# A Minibinder Against an HTH LuxR-Type Domain-Containing Protein

Target sequence: MEPATKLAAELIGLRDPEEYLQAAGELLLKLFPCENVVYNVLDVRAPAADVRVFPAYPFPTHAADILPEIWNDHPLVLSYQHDTGDGIWTPRRLSDLVTDTQLYRSHAYHETLAPLGSNRELAFLVTQPTPFTLTGWAINRVHQDFTDFEVHLAGYIQPVLRLLEASHHEKHPDIRWATAAHVHGLSAREQEILRLVGQGLTAKAISHLLGISPRTVAKHLEHSYTKLGCTNRVDALRRLRGE

Starting binder, 74 residues: RLSPSLIRRLLELIFSFNAPYNNIIFNEIERVLRRSEDDDLDDDEIMRRVEEELERAVKRLRKRGVRLEEIIRR

This is the structural model for those sequences.
């Protein structure tokens, strides 16, 4: 426990969210023999997911329309949805929730765990800004399960990472975007167009990229502005970014 | 928002508690931080509020039959 305390103290001065996240991932890689650790920001209502893998690894970005299929049989996601109150702060092993046979049949295994080379996972939450948000770390192994000591170690470090997570102002731009879009009732097409506008593309460039007319792009933008309660793209983007 | 020195003091406090109670302790810390957000308090005032809430939280755990040595690290 004391080495984890000293390593965690090195994170205190990191004010930049990206530097913090990298250092926290490296901390977990030092504490746990594992293949990788994954930082997840999930919104089960939107739905939306932002996933960062450490060491850095290109992880597939899932289309929003398949996320519910993944969540519907993901043992850890389901376990958090069934818990109320302070029980959500208990670190969890996959092997405590499902058998290997059940796991290998799941969409969650094929879409998330298998690409990470993971058959064993230990996870814990660090924040839950809304009842529909799951934000936390997952530690992945191929074969050897996590011991009771390692579960206890996760429980020891979890409040540390919870405090450090709480100290940052702008944490999850993509999940914030998805949540705001959902609250205001933006269609998938409207979200896609606004995202491209946010990248600096003109309506003509967006029209070409999506294979639709510039008039259709303008119509989607006008509808999205009405839904967001604004009149121009600067305000629309600001609202979606939580600015 | 939170200063590095305050974060260090809060971490030291959290580390003085055993799992699983350390998460209960953090929940109390988080409530104090949220209630204090608009009050423009210095770090010592925040820590005093935190310590008061933690004393109440420990008393509640003990009333439920949890022994002090189960709550507090040695």
């Amino acid at each position: 426990m004391e080495p984890a305390t000293k390593l965690a103290a090195e994170l205190i001065g990191l004010r930049d969210p990206e530097e913090y996240l990298q250092a926290a991932g490296e901390l977990l890689l030092k504490l746990f023999p594992c293949e990788n650790v994954v930082y997840n920001v999930l919104d089960v209502r939107a739905p939306a997911a932002d996933v960062r893998v450490f060491p850095a690894y290109p992880f597939p970005t899932h289309a929003a329309d398949i996320l519910p299929e993944i969540w519907n049989d993901h043992p850890l996601v389901l376990s958090y949805q069934h818990d109320t109150g302070d029980g959500i702060w208990t670190p969890r092993r996959l092997s405590d929730l499902v058998t290997d046979t059940q796991l290998y049949r799941s969409h969650a295994y094929h879409e998330t765990l298998a690409p990470l080379g993971s058959n064993r996972e230990l996870a814990f939450l660090v924040t839950q800004p809304t009842p529909f948000t799951l934000t936390g770390w997952a530690i992945n192994r191929v074969h050897q399960d996590f011991t009771d000591f390692e579960v206890h170690l996760a429980g020891y470090i979890q409040p540390v990472l919870r405090l450090l997570e709480a100290s940052h102002h702008e944490k999850h731009p993509d999940i914030r975007w998805a949540t705001a879009a959902h609250v205001h009732g933006l269609s998938a097409r409207e979200q896609e167009i606004l995202r491209l506008v946010g990248q600096g593309l003109t309506a003509k460039a967006i029209s070409h990229l999506l294979g639709i007319s510039p008039r259709t792009v303008a119509k989607h933008l006008e509808h999205s502005y009405t839904k967001l309660g604004c009149t121009n793209r600067v305000d629309a983007l600001r609202r979606l970014r939580g600015e | 928002r939170l200063s590095p020195s305050l974060i260090r003091r809060l971490l030291e406090l959290i580390f003085s508690f055993n799992a699983p109670y350390n998460n209960i302790i953090f929940n109390e810390i988080e409530r104090v931080l949220r209630r204090s957000e608009d009050d423009d308090l210095d770090d010592d005032e925040i820590m005093r509020r935190v310590e008061e809430e933690l004393e109440r939280a420990v008393k509640r755990l003990r009333k439920r039959g949890v022994r002090l040595e189960e709550i507090i690290r040695r």

The site on the target is mostly helical. I12, P159, V160 and L163 offer nonpolar surface, while W89, Y156, Q158 and R162 offer both packing and hydrogen bonds. The binder meets the site mainly through its first two helices.

All structures and outcomes here are computed, so experiments might show different effects. Each mutant is made from the working design, the best so far, and compared with it.

## I7→L

Introducing I7→L is predicted to lower binding sharply. In helix 1, I7 rests against target I12, whereas the leucine mutant cannot be placed reliably on the target. The two residues are isomers, so side-chain shape may matter here, although no new contacts are available to confirm this. I7 stays.

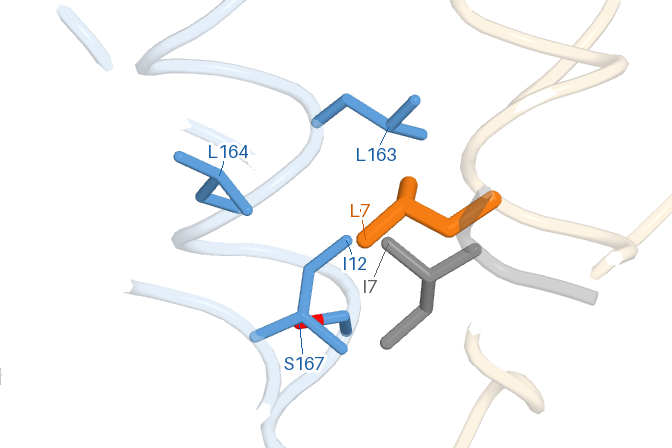
I7→L, with the old side chain in gray, the new in orange, and target I12, L163, L164 and S167 in blue. Dashes in these pictures mark polar contacts in a single prediction; a bond that most other predictions lack is treated as absent in the text.

## P4→E, N23→D, F26→A and N27→T

Introduced together, these substitutions are a predicted improvement for binding. In helix 1, E4 settles against target I12, which proline only grazed. In helix 2, D23 gives up asparagine's hydrogen bonds to target W89 and Q158, and A26 loses the ring's packing with target P159 and L163. T27 keeps a hydrogen bond to target R162 and exchanges target D86 for W89.

Elsewhere, the backbone of binder A19 gains a hydrogen bond to target Y156. No single substitution can be credited from this comparison, and all four enter the working design.

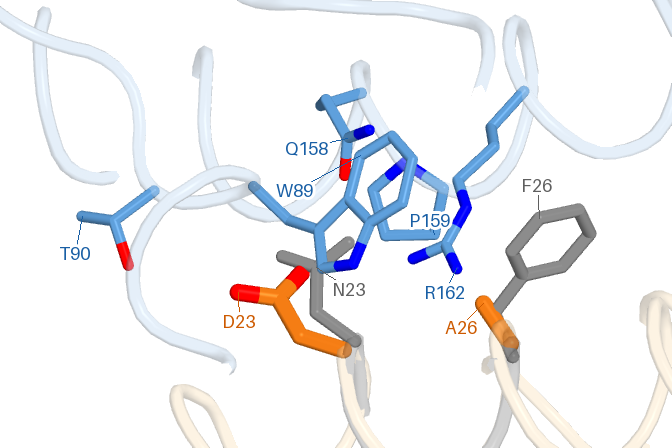
N23→D and F26→A beside target W89, T90, Q158, P159 and R162, with the old binder laid onto the new pose.

## L2→A

As modelled, L2→A is a gain for binding. Leucine in the N-terminal loop lies against target S167; alanine instead makes a backbone hydrogen bond to target R15. The smaller side chain may let the main chain approach this new partner. A2 is carried forward.

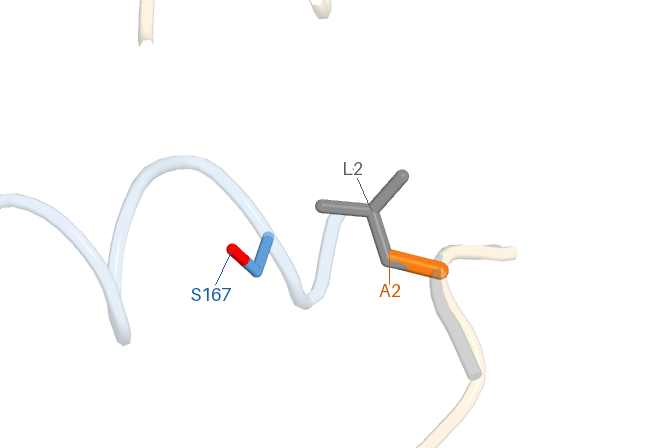
L2→A, shown with target S167.

## D23→N

Against the working design, the D23→N mutant ranks far higher for predicted binding. Aspartate touches target W89 and makes a backbone hydrogen bond to target R162. The restored asparagine keeps both, adds hydrogen bonds to target Q158, R162 and the W89 backbone, and packs against Q158 and P159. Binder I14 and A26 also reach target P159.

An amide can donate hydrogen bonds as well as accept them, whereas a carboxylate only accepts, which probably explains the preference. The earlier group of substitutions therefore seems to succeed despite N23→D. N23 is adopted.

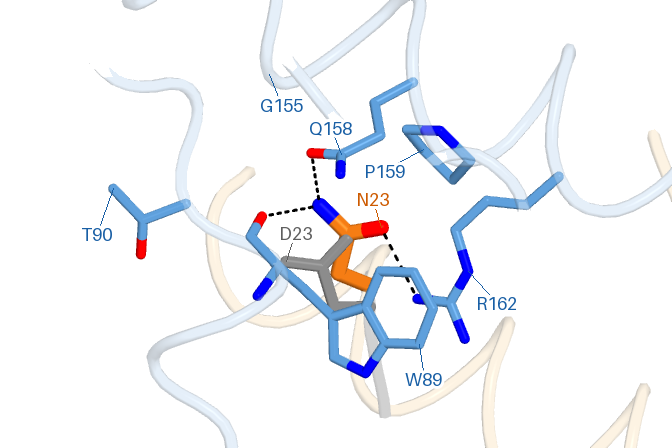
D23→N among target W89, T90, G155, Q158, P159 and R162.

## E4→Q, I14→R, F15→Y and A26→M

This mutant looks like a large step backward in predicted binding, and its pose shifts. In helix 1, R14 keeps isoleucine's contact with target P159 but loses L163. Y15 leaves target T5, A8 and V160 for P159 and Y156, hydrogen bonding to the latter's backbone. Q4 adds target A9, M26 adds target R162, and binder A19 loses its hold on target Y156.

Placing a charge and a hydroxyl on a nonpolar face is a plausible cause, but the effects cannot be separated. None is kept.

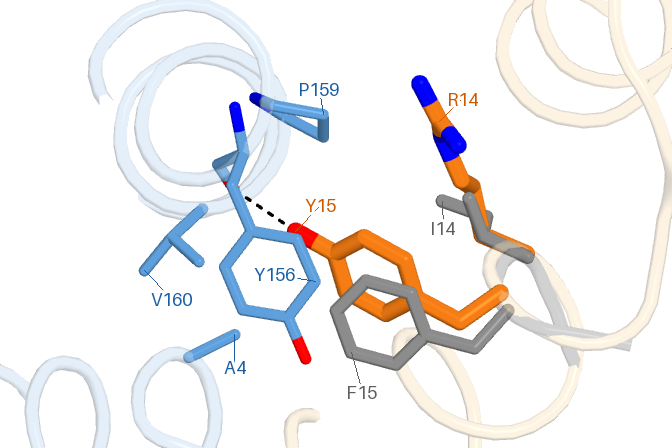
F15→Y and I14→R beside target A4, Y156, P159 and V160, with the old binder laid onto the new pose.

## N23→H

With N23→H, predicted binding weakens greatly. Histidine lies against target D86 and W89, but of asparagine's hydrogen bonds only the backbone link to target R162 survives. Binder I14 and A26 also lose target P159. Histidine can donate a hydrogen bond, so the amide's size and geometry seem to matter too. N23 remains.

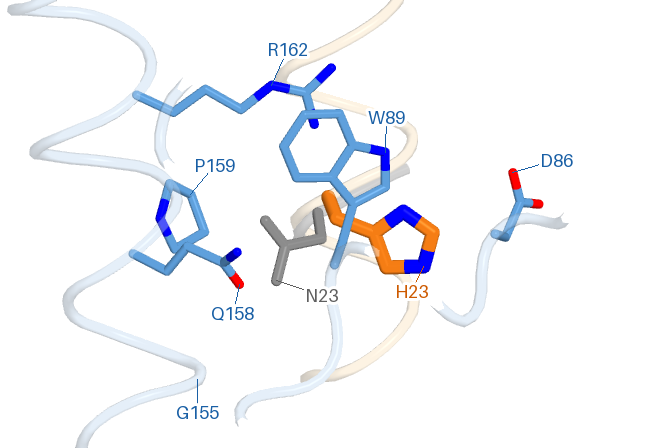
N23→H among target D86, W89, G155, Q158, P159 and R162.

## S3→M

Introducing S3→M is expected to lower binding substantially. Either residue merely brushes target R15, so direct contacts do not explain the result. However, binder A2 loses its hydrogen bond to target R15 and binder F15 loses target A8, suggesting that this loop position acts indirectly. S3 stays.

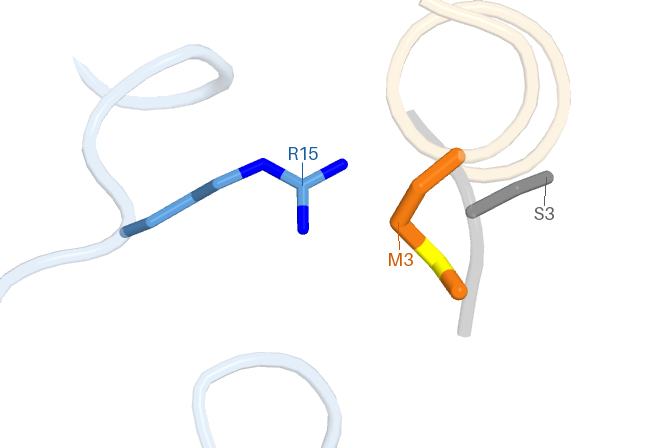
S3→M, shown with target R15.

## L10→M

Introduced into helix 1, L10→M is a neutral change for predicted binding. Both side chains lean on target L163, and flexible methionine apparently supplies equivalent nonpolar surface. The working design keeps L10.

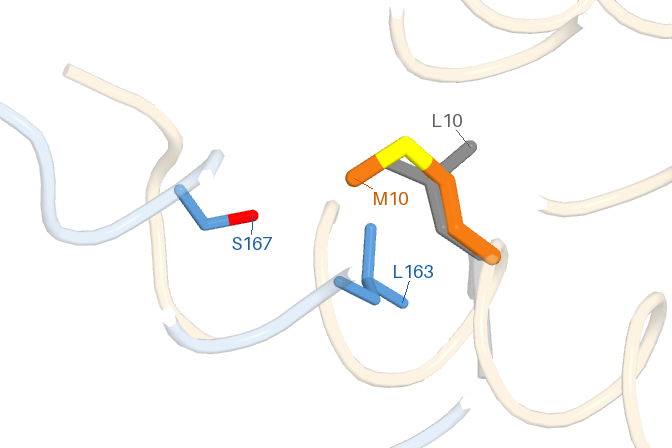
L10→M beside target L163 and S167.

## R1→E, R8→M, F15→W and E30→Q

As modelled, this combination is a heavy loss for binding. E1 removes a positive charge near target R15 but finds no stable partner. M8 keeps target I12 and adds T5. W15 leaves target T5, A8 and V160 for M1, E2, P3 and Y156. In helix 2, Q30 replaces a salt bridge to target R162 with a hydrogen bond to its backbone.

Binder A2 and L10 also lose target R15 and L163, respectively. Tryptophan may be too bulky for phenylalanine's place, though its effect is not isolated. All four substitutions are dropped.

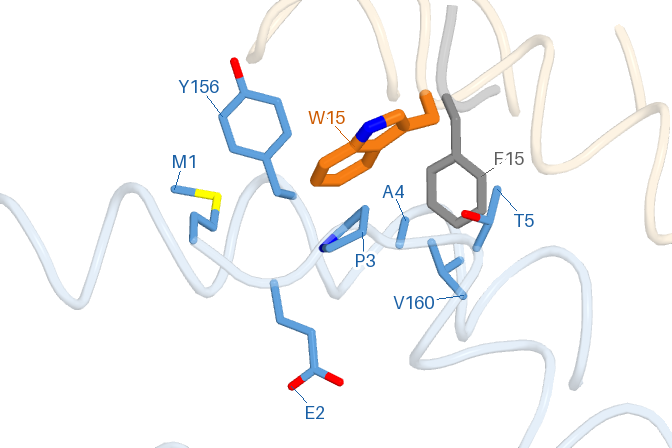
F15→W among target M1, E2, P3, A4, T5, Y156 and V160.

## F15→L

Against the working design, the F15→L mutant ranks about equally for predicted binding. Leucine loses target A8 but still covers A4, T5 and V160. Nonpolar packing on this patch thus appears to matter more than aromaticity. F15 is retained.

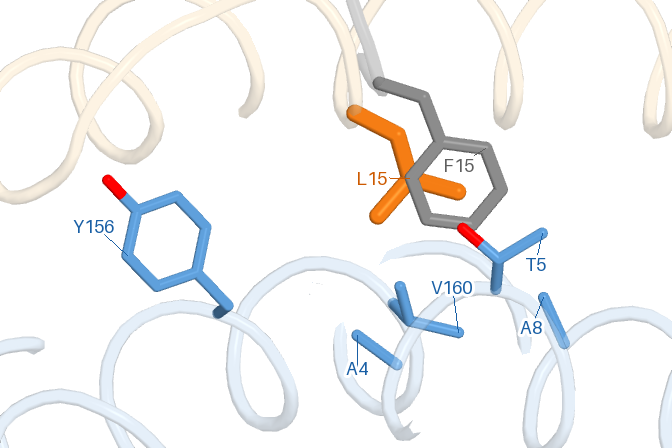
F15→L among target A4, T5, A8, Y156 and V160.

## E30→L

The E30→L mutant looks like an improvement in predicted binding. Glutamate forms a salt bridge with target R162 and touches A166; leucine instead packs against target R162 and L163. An exposed ion pair competes with water, so covering arginine's aliphatic stem and the neighbouring leucine may be worth more. L30 joins the working design.

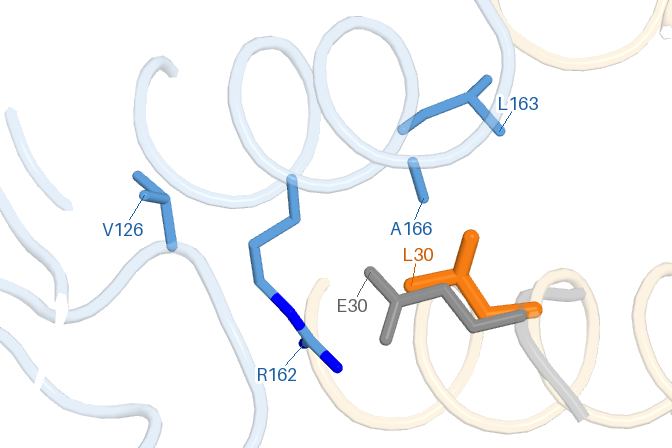
E30→L beside target V126, R162, L163 and A166.

## R8→F, L11→A, N22→I and R73→W

With these substitutions, predicted binding weakens severely, and no dependable bound arrangement emerges. In the working design, R8 touches target I12, L11 covers target V160 and L163, and R73, near the C-terminus, meets target M1. N22, in helix 2, hydrogen bonds to the backbone of target G155 and lies against P159.

Shortening L11 or removing the N22 amide could each be costly, but the cause is unresolved. None is carried forward.

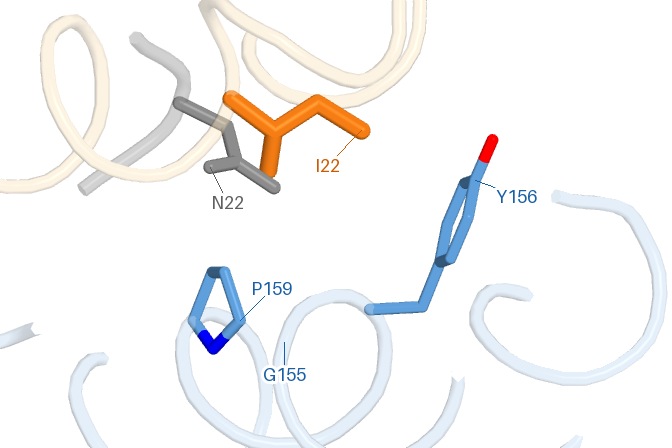
N22→I beside target G155, Y156 and P159.

## E4→M

Introducing E4→M is predicted to lower binding markedly. Both residues touch target I12, and the losses lie elsewhere: binder A2's hydrogen bond to target R15, F15's packing with target A8, and N23's packing with target Q158. Glutamate often stabilizes the start of a helix and may help position this end of the binder. E4 stays.

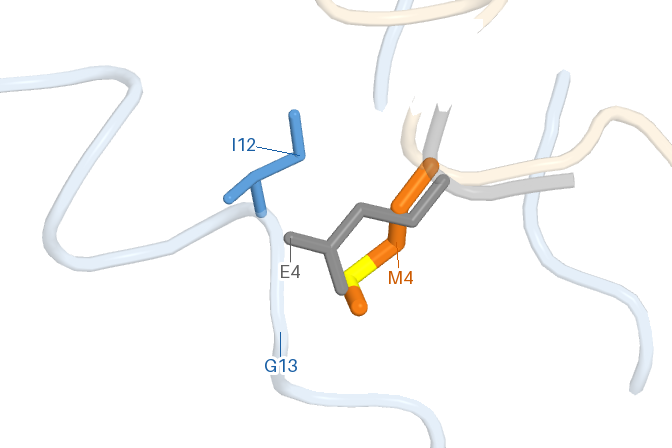
E4→M beside target I12 and G13.

## F17→Y

Introduced into the loop after helix 1, F17→Y is a neutral change for computed binding. Either ring only skims target Y156, so the added hydroxyl presumably has little to gain or disturb. F17 is kept.

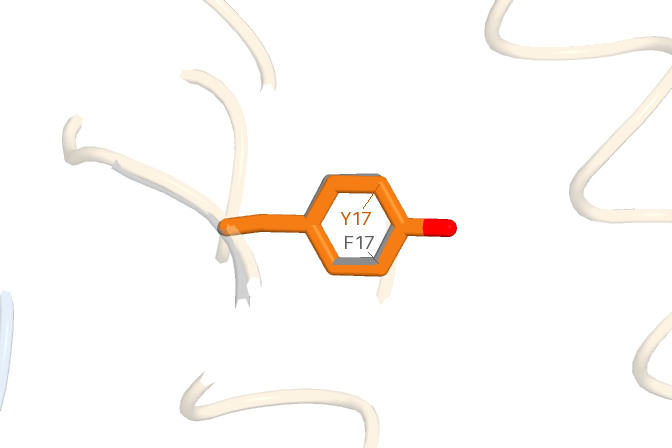
F17→Y, with no target residue close enough to be drawn.

## N18→M

As modelled, N18→M is a loss for binding. This loop asparagine hydrogen bonds to target Y156, whereas methionine makes no lasting contact. Binder L11 and F15 gain target I12 and Y156, respectively, but I14 loses target P159 and L163, and A2 loses target R15. The amide may help seat the adjacent helix. N18 remains.

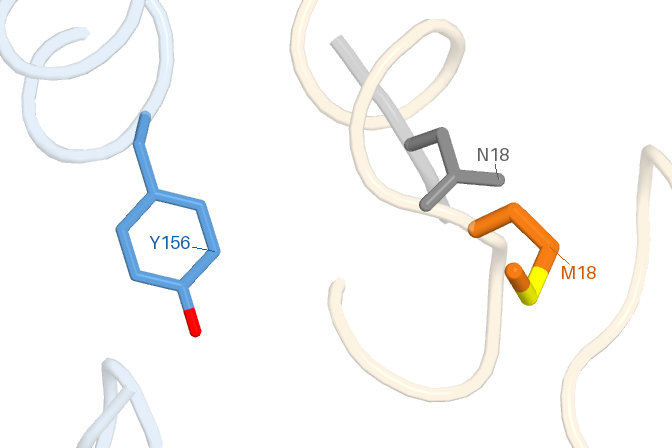
N18→M, shown with target Y156.

## The resulting design

The best design carries L2→A, P4→E, F26→A, N27→T and E30→L. Its predicted binding is far better than that of the start, and its interface is modelled with confidence.

Final sequence: RASESLIRRLLELIFSFNAPYNNIIATEILRVLRRSEDDDLDDDEIMRRVEEELERAVKRLRKRGVRLEEIIRR

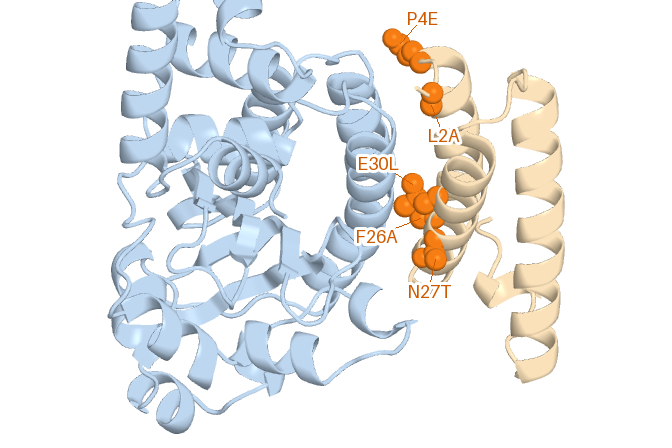
The final complex, with the target in pale blue, the binder in pale orange, and side chains that differ from the start as orange spheres.

## What this target wants from a binder

The predictions favor a nonpolar face on helix 1, with binder I7, L10, L11, I14 and F15 covering the surface around target I12, P159, V160 and L163. Methionine is tolerated at position 10 and leucine at 15. On helix 2, they favor asparagine at 23, linking target W89, Q158 and R162, and leucine over glutamate at 30. Binder N22 and T27 add hydrogen bonds, though neither is tested alone. Around the edges, the preferences are a small residue at 2, serine at 3, glutamate at 4 and asparagine at 18.

The predictions argue against leucine at 7, aspartate or histidine at 23, and methionine at 3, 4 or 18. Arginine at 14, larger rings at 15, alanine at 11 and isoleucine at 22 also warrant caution, although that evidence comes only from combined substitutions.